# Designing an antibody against a bacterial plasmid stabilization protein

The target is a bacterial plasmid stabilization protein. Its binding site consists mostly of strands and loops, mixing hydrophobic and charged side chains.

Target sequence: MKILFSKKAEKYLASLPPRIALHILDRIQKIPEGDIKPLSGRKGEYRLRMGKYRVLFFIEKEDIYVVKIDTRGDIYKH

Starting antibody Fv: VH: QVQLQQPGSELVRPGASVKLSCKASGYNFTNYPIHWVKQRPGQGLEWIGNIIPRFGSTNYNEKFKRKATLTVDTSSNTAYMELSSLTSEDSAVYFCTVLSSDYWGQGTSVTVSS VL: DVVMTQTPLSLPVSLGDQASISCRSSQSLLDEFDINRLHWYLQKPGQSPKLLIYKASNRESGVPDRFSGSGSGTDFTLKISRVEAEDLGVYFCSQSYQLPYTFGGGTKLEIK

This is the structural model for those sequences.
């Protein structure tokens, strides 16, 4: 199983404090474990929720593709 | 050795339902999407939908949303597709597959006969 | 839905010839990972499809190097440099870019 990151997901991780980024990476490596729900739309994507963070991903041919990482709840969370 | 085992054929009556099975072995069934594909004789391939066994979550092609129901039994590593309200249009070979891979079942030939 | 158009529908060849099959999608298949989510399969009579090329240009394990895939965006090509008898059958392209996943109509490679 390989985990691939989009450029915007990589940029987001690079903007985080290292300890938070490593924690997010640890949870991503444990997919499909965790608080995961499907997203609506035509991309077949899922959302992993971890605290205030949200990881959007899909699975193809045994690999995990991390499309986006962001913060739940908008501009008021840091 | 990865295998997806499907029964070879099913003969069913119009208006009835059939539940097709796909038994997986040789890989982690729980963690990967399993897909169903329809092929009518002499015709191309149509994607019906998929299911991820761990989540039980499904995606359907809208064309099949009222025709097919996808389920899994993770204890037996088996995926199921139920086809309802069968008509002659449903006579086809149905494959289960880990799509975009070389793991395909051999297909179940469904014949709807009056 | 993404429409996949293959040409030709039938491709008669002599053994040893080069064969070329075209697949065109109604929208770009290049994703945010810079991956073209286009795949090629060969199906022989009575068998399930067999993956040949994934992500436009990557040969699946065990596929001979006479098969190659190329293209990006909306236009893709499968080439067979020297056709052998075991290569005969129907070739399908498919996309995994968006739901519903769709297939081309197929190209029958046959001996003339």
């Amino acid at each position: 199983m390989k985990i691939l990151f989009s450029k915007k997901a990589e940029k987001y991780l690079a903007s985080l404090p290292p300890r938070i980024a490593l924690h997010i990476l640890d949870r991503i490596q444990k997919i499909p474990e965790g608080d995961i729900k499907p997203l609506s739309g035509r991309k077949g994507e899922y959302r992993l929720r971890m605290g205030k963070y949200r990881v959007l991903f899909f699975i193809e041919k045994e690999d995990i593709y991390v499309v986006k990482i962001d913060t739940r709840g908008d501009i008021y969370k840091h | 050795q990865v295998q997806l085992q499907q029964p070879g054929s099913e003969l069913v009556r119009p208006g009835a339902s059939v539940k097709l099975s796909c038994k997986a072995s040789g890989y982690n069934f729980t963690n990967y999407p399993i897909h169903w594909v329809k092929q009518r004789p002499g015709q191309g391939l149509e994607w019906i939908g998929n299911i991820i066994p761990r989540f039980g979550s499904t995606n359907y092609n809208e064309k099949f949303k009222r025709k097919a129901t996808l389920t899994v039994d993770t204890s037996s590593n088996t995926a199921y597709m139920e086809l309802s309200s069968l008509t002659s249009e449903d006579s086809a070979v149905y494959f289960c597959t880990v799509l975009s891979s070389d793991y395909w079942g051999q297909g179940t030939s469904v014949t709807v006969s009056s | 839905d993404v429409v996949m158009t293959q040409t030709p529908l039938s491709l008669p060849v002599s053994l040893g010839d080069q064969a070329s099959i075209s697949c065109r999608s109604s929208q770009s298949l290049l994703d945010e990972f810079d991956i073209n989510r286009l795949h090629w399969y060969l199906q022989k009579p009575g068998q399930s499809p067999k993956l040949l090329i994934y992500k436009a240009s990557n040969r699946e394990s065990g596929v001979p190097d006479r098969f190659s895939g190329s293209g990006s965006g909306t236009d893709f090509t499968l080439k067979i440099s020297r056709v052998e008898a075991e290569d005969l059958g129907v070739y399908f392209c498919s996309q995994s870019y968006q739901l519903p996943y769709t297939f081309g109509g197929g190209t029958k490679l046959e001996i003339k």

All structures and outcomes here come from computation, and none has been measured. The prefixes H: and L: mark the antibody's heavy and light chains, while target residues have no prefix. Numbering is sequential along each chain.

## Design 1: L:S96F and L:L99I

Q: Should I expect L:S96F with L:L99I to boost binding?

A: No, expect a steep decline from the starting design. In CDR-L3, L:S96 hydrogen-bonds to E60, and L:L99 rests against R42 and G44. The variant cannot be placed reliably on the target. Phenylalanine may crowd a polar spot, but either mutation could be responsible.

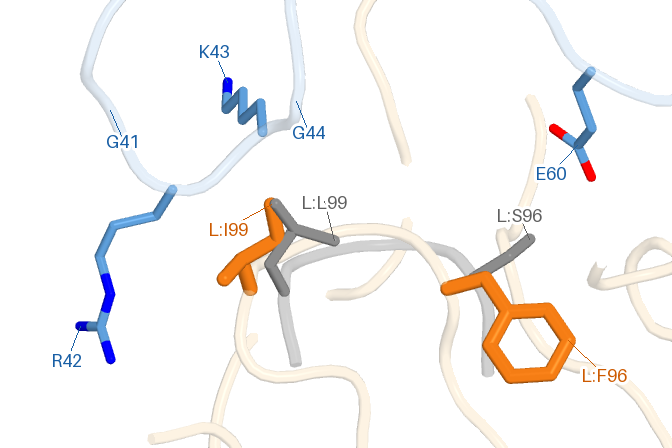
L:S96F and L:L99I near R42, G44 and E60, with old side chains gray, new ones orange and target residues blue. Each close-up shows one of several predicted models, with close polar atoms joined by dashes; some don't hold up in repeat predictions, and the text doesn't count them.

## Design 2: L:R37K

Q: How does L:R37K compare with the best design so far?

A: It probably underperforms. L:R37, in CDR-L1, lies against F58 and forms a salt bridge with E60. Lysine yields no dependable binding arrangement, suggesting that positive charge needs arginine's reach or flat guanidinium group here.

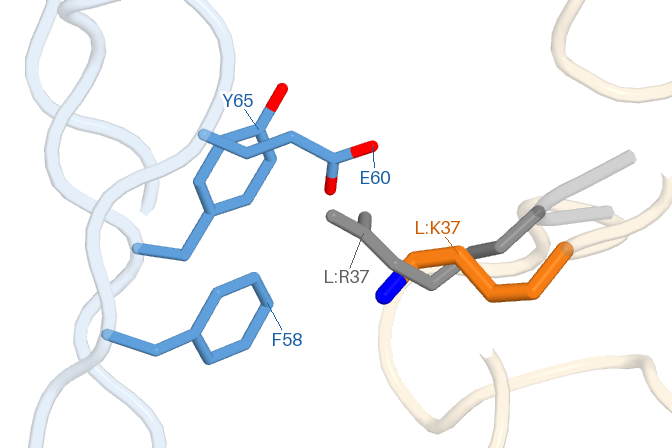
L:R37K beside F58, E60 and Y65.

## Design 3: H:R54L and L:R37H

Q: Is binding worse or better with H:R54L and L:R37H?

A: Much worse, by prediction. The original arginines touch P32 from CDR-H2, and F58 and E60 from CDR-L1. The variant's placement is uncertain. Histidine, short and mostly neutral, would probably lose the salt bridge, though H:R54L may also contribute.

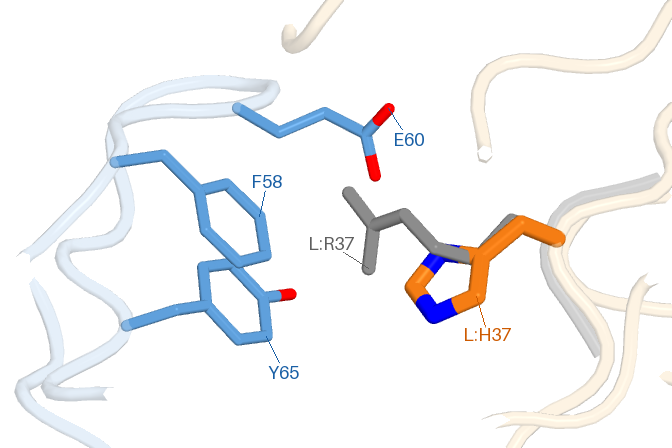
L:R37H overlaid on the earlier pose, near F58, E60 and Y65.

## Design 4: L:E32V and L:L99F

Q: How does the affinity with L:E32V and L:L99F compare with that of the best design so far?

A: It is predicted to be far higher, and both mutations carry forward. L:E32 touches V67 but sits near the like-charged E45, whereas valine settles against S6. L:F99 keeps the backbone-to-backbone hydrogen bond with R42 and the packing against R42 and G44.

Elsewhere, E60 gains a salt bridge from L:K55 and loses its bond to L:S96, H:F55 shifts from P32 to P38, and H:S101 leaves K61. Less repulsion and a broader packing surface are both plausible causes, and their shares cannot be separated.

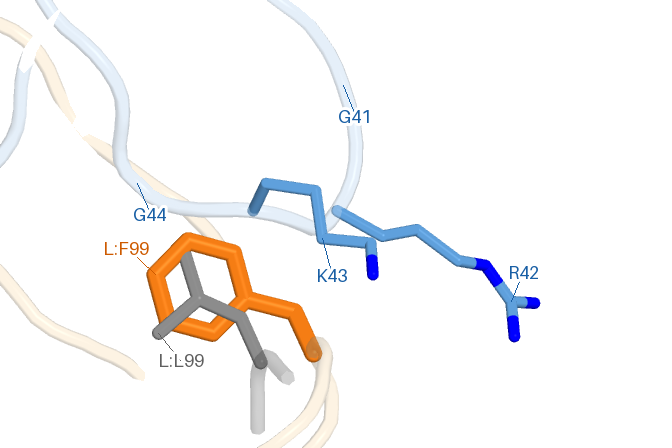
L:L99F beside G41, R42, K43 and G44.

## Design 5: H:I52W and L:Y97D

Q: Should I expect H:I52W with L:Y97D to boost binding?

A: No, expect a decline. Tryptophan in CDR-H2 keeps the Y46 contact and adds I59, while aspartate in CDR-L3 trades tyrosine's packing against K43 for a salt bridge. However, H:F55 leaves P38 and Y46, and L:K55 loses its bridge to E60. These losses may outweigh the gains.

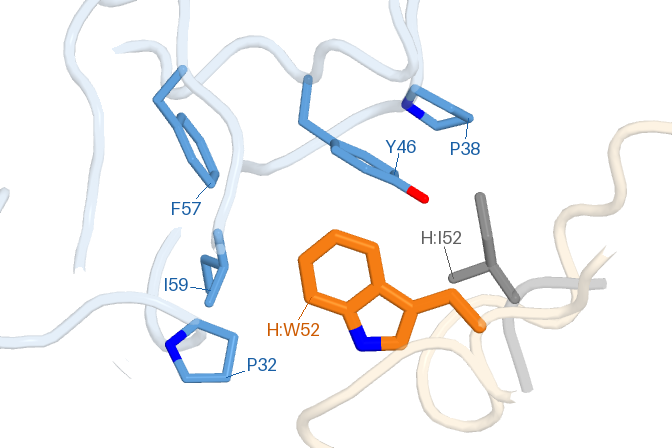
H:I52W among P32, P38, Y46 and I59.

## Design 6: H:N31M

Q: How does H:N31M fare against the best design so far?

A: It probably outperforms it, and the mutation is kept. In CDR-H1, asparagine only grazes P32, while methionine packs against it. A longer, nonpolar side chain seems a better partner for the proline ring.

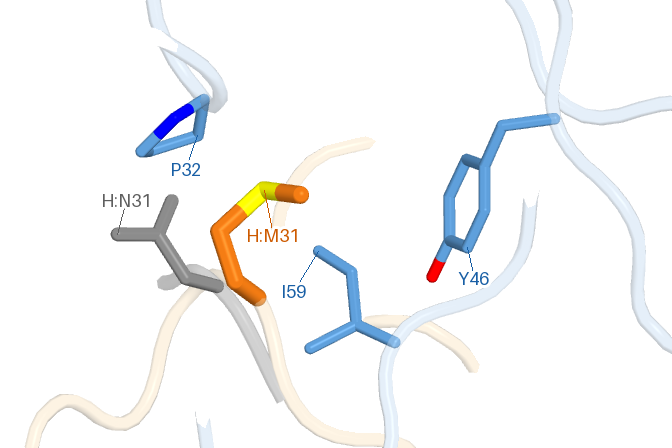
H:N31M near P32, Y46 and I59.

## Design 7: H:F55Y and L:F33L

Q: Is binding worse or better with H:F55Y and L:F33L?

A: Predicted binding is far worse. In CDR-L1, L:F33 nestles among L4, F5, S6, F58, Y65, V66 and V67, and leucine no longer reaches L4 or V66. In CDR-H2, H:Y55 gains a hydrogen bond to the I36 backbone but gives up Y46. The bridge from L:K55 to E60 also disappears. Poorer packing at either mutated site could explain the drop.

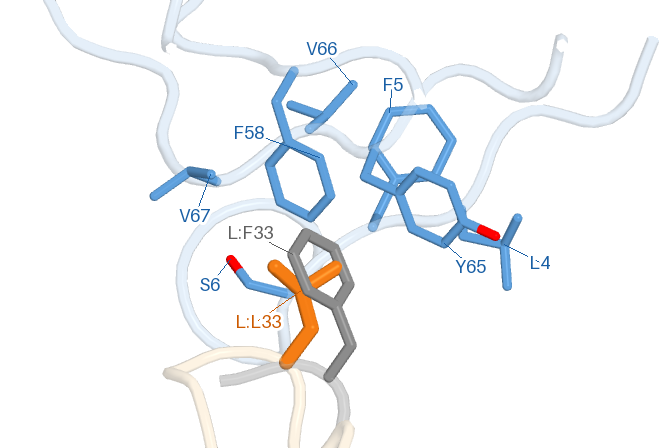
L:F33L among L4, F5, F58, Y65 and V66.

## Design 8: H:R54I

Q: How does the H:R54I variant compare in affinity with the best design so far?

A: The predictions match closely, so the mutation is not adopted. Arginine hydrogen-bonds to the P32 backbone, whereas isoleucine packs against that residue. Among other shifts, H:S57 gains a hydrogen bond to Y46 and L:E60 loses its salt bridge with K61. The changes appear to cancel.

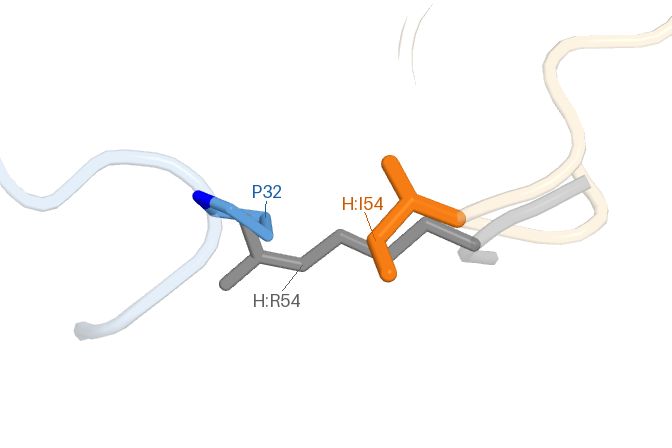
H:R54I beside P32, with the old binder overlaid on the new pose.

## Design 9: H:P33D

Q: Should I expect H:P33D to boost binding?

A: No, expect a large decline. H:P33 has no persistent target contact in the best design so far, and the variant has no trustworthy placement, so contacts do not explain this. Proline may help hold CDR-H1 in shape.

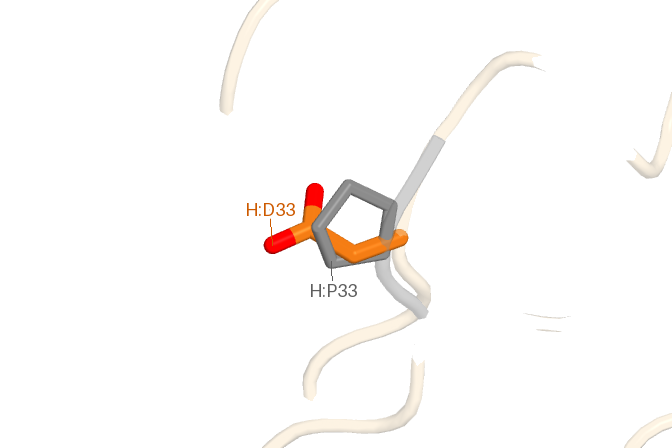
H:P33D overlaid on the earlier pose, with no target residue close enough to draw.

## Design 10: H:R54G and L:F33L

Q: How does H:R54G with L:F33L fare against the best design so far?

A: It probably underperforms by a wide margin. The modelled complex is too uncertain to show what replaces the bond to P32 or the packing around L:F33. Leucine may underfill that patch, and glycine may loosen CDR-H2.

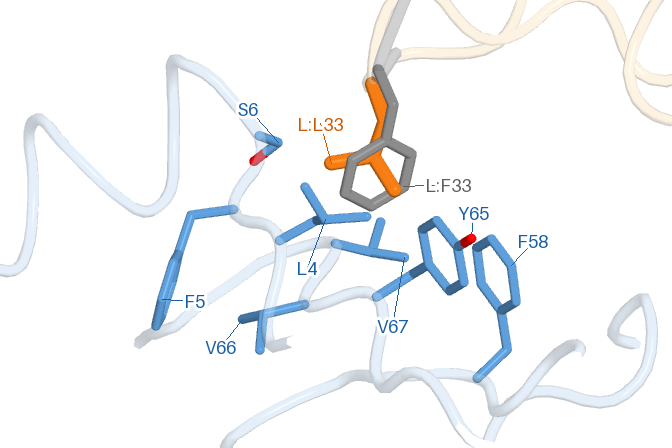
L:F33L near F5, F58, Y65 and V67.

## Design 11: L:R37Y

Q: Is binding worse or better with L:R37Y?

A: Far worse, as computed, with no convincing bound arrangement. Tyrosine could in principle pack against F58, but it lacks the charge that pairs arginine with E60, which may be the decisive loss.

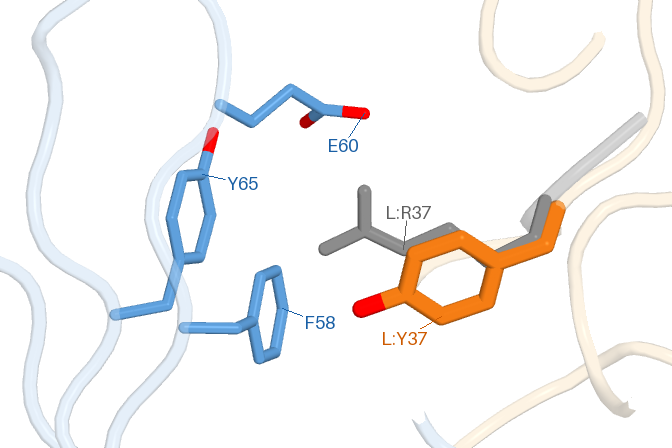
L:R37Y overlaid on the earlier pose, near F58, E60 and Y65.

## Design 12: H:R54T and L:F33K

Q: How does the variant with H:R54T and L:F33K compare in affinity with the best design so far?

A: It is predicted to fall far short, and its contacts cannot be assigned reliably. Lysine would bring a charge into the largely hydrophobic surroundings of L:F33, while threonine may be too short to bond with P32.

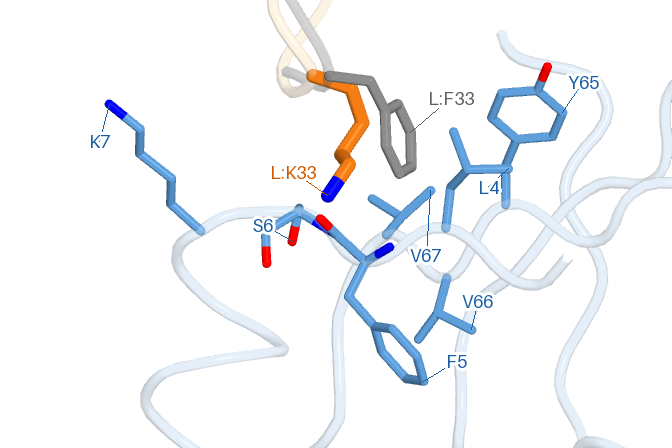
L:F33K overlaid on the earlier pose, near F5, K7, Y65 and V67.

## Design 13: L:F33R and L:F99L

Q: Should I expect L:F33R with L:F99L to boost binding?

A: No, expect a sharp decline. One aromatic ring is removed from the patch around F58 and another from beside R42 and G44, and no clear binding mode emerges. Burying arginine is probably costly, though neither mutation is tested alone.

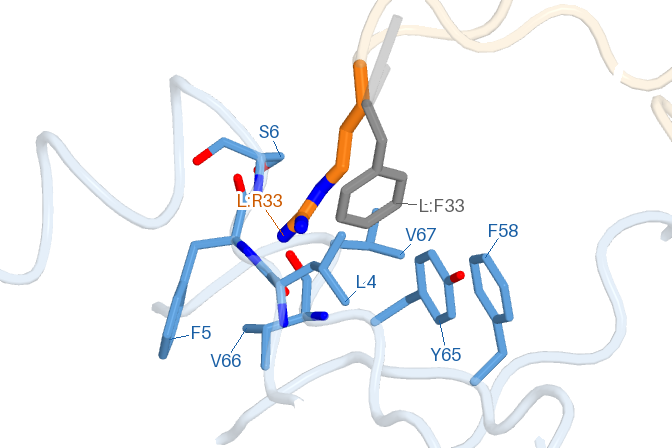
L:F33R overlaid on the earlier pose, near F5, F58, Y65 and V67.

## Design 14: L:R37Q

Q: How does L:R37Q compare with the best design so far?

A: It probably underperforms badly, and its position on the target is uncertain. Glutamine can form hydrogen bonds but no salt bridge with E60. Together with the other replacements, this suggests that both arginine's charge and its shape matter.

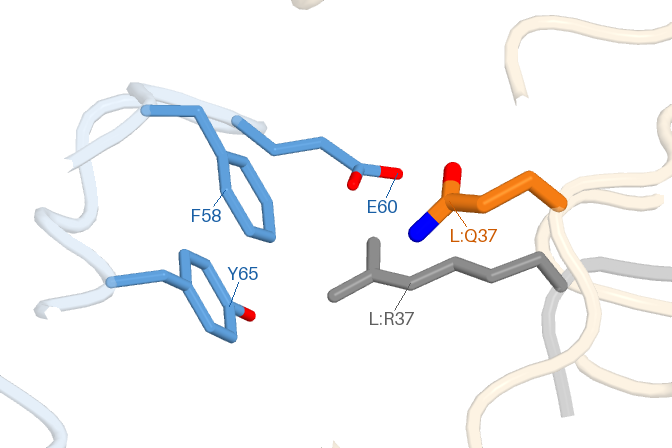
L:R37Q beside F58, E60 and Y65.

## Design 15: L:I35V and L:F99L

Q: Is binding worse or better with L:I35V and L:F99L?

A: Modelled binding is much worse. Shortening L:I35 in CDR-L1 removes a faint contact with Y65. L:L99 keeps the hydrogen bonds to R42 but leaves G44. Lost packing may contribute, although such modest changes do not fully explain so large a drop.

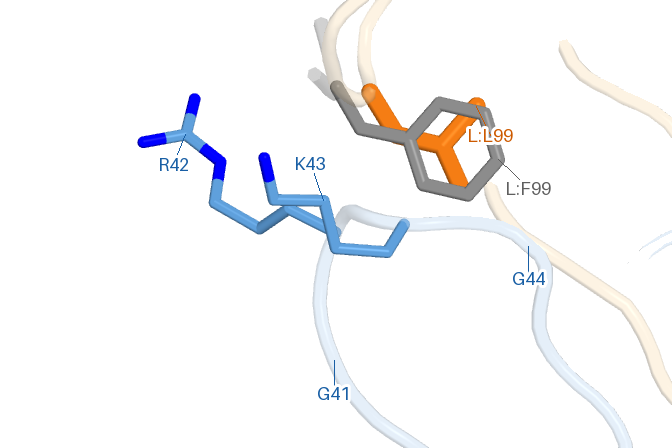
L:F99L beside G41, R42, K43 and G44.

## Design 16: H:Y32Q and H:R54I

Q: How does the variant with H:Y32Q and H:R54I compare in affinity with the best design so far?

A: It is predicted to outperform it, and both mutations carry forward. In CDR-H1, glutamine packs against E62, which tyrosine only brushes. H:I54 again swaps a hydrogen bond for packing at P32, and H:S57 bonds to Y46. Since H:R54I alone makes little difference, the gain probably comes from H:Y32Q, by itself or in concert with isoleucine.

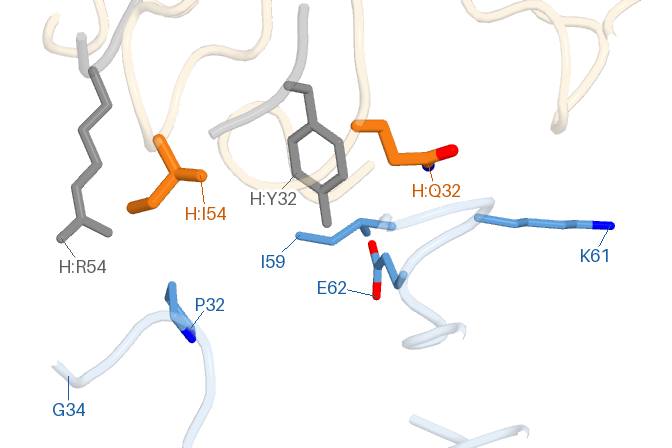
H:Y32Q and H:R54I near P32, I59, K61 and E62.

## Design 17: L:Y97R and L:F99L

Q: Should I expect L:Y97R with L:F99L to boost binding?

A: No, expect a decline. L:Y97 hydrogen-bonds to K43 and lies against it, whereas arginine merely puts a like charge nearby. L:L99 holds R42 but loses K43 and G44. Repulsion and reduced packing may both contribute.

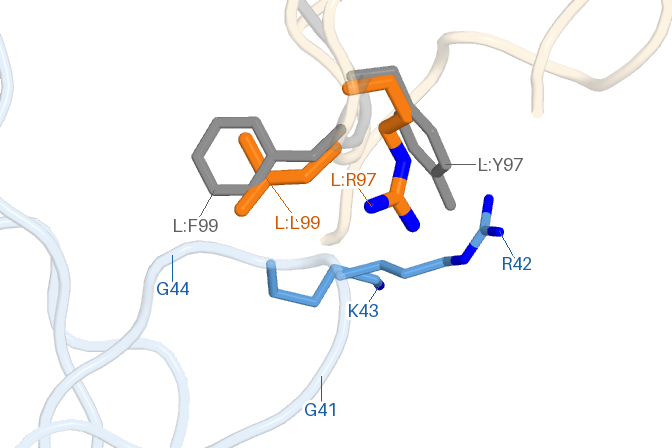
L:Y97R and L:F99L beside R42, K43 and G44.

## What this target wants from a binder

The best design overall is design 16, carrying H:N31M, H:Y32Q, H:R54I, L:E32V and L:L99F. It is predicted to bind far better than the start, with a confidently modelled interface.

Final sequence: VH: QVQLQQPGSELVRPGASVKLSCKASGYNFTMQPIHWVKQRPGQGLEWIGNIIPIFGSTNYNEKFKRKATLTVDTSSNTAYMELSSLTSEDSAVYFCTVLSSDYWGQGTSVTVSS VL: DVVMTQTPLSLPVSLGDQASISCRSSQSLLDVFDINRLHWYLQKPGQSPKLLIYKASNRESGVPDRFSGSGSGTDFTLKISRVEAEDLGVYFCSQSYQFPYTFGGGTKLEIK

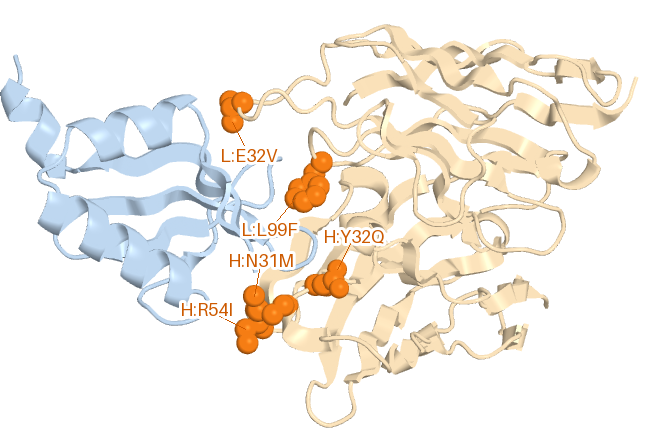
The final complex, with the target pale blue, the binder pale orange and side chains that differ from the start as orange spheres.

In CDR-L1, the predictions favor arginine at L:37, spanning F58 and E60, and phenylalanine at L:33 in the hydrophobic patch. Along the R42–G44 loop, they favor aromatic residues at L:97 and L:99, with backbone pairing from L:99 to R42. An uncharged residue also seems preferable at L:32. Apart from L:37, these preferences rest on paired mutations.

On the heavy chain, the predictions favor methionine at H:31 against P32, glutamine at H:32 beside E62, and proline at H:33. Position H:54 accepts arginine or isoleucine, while H:I52 and H:F55 supply hydrophobic packing against Y46.

The predictions argue against replacing L:R37 or H:P33, putting smaller or charged side chains at L:33, and placing like charges beside K43 or E45.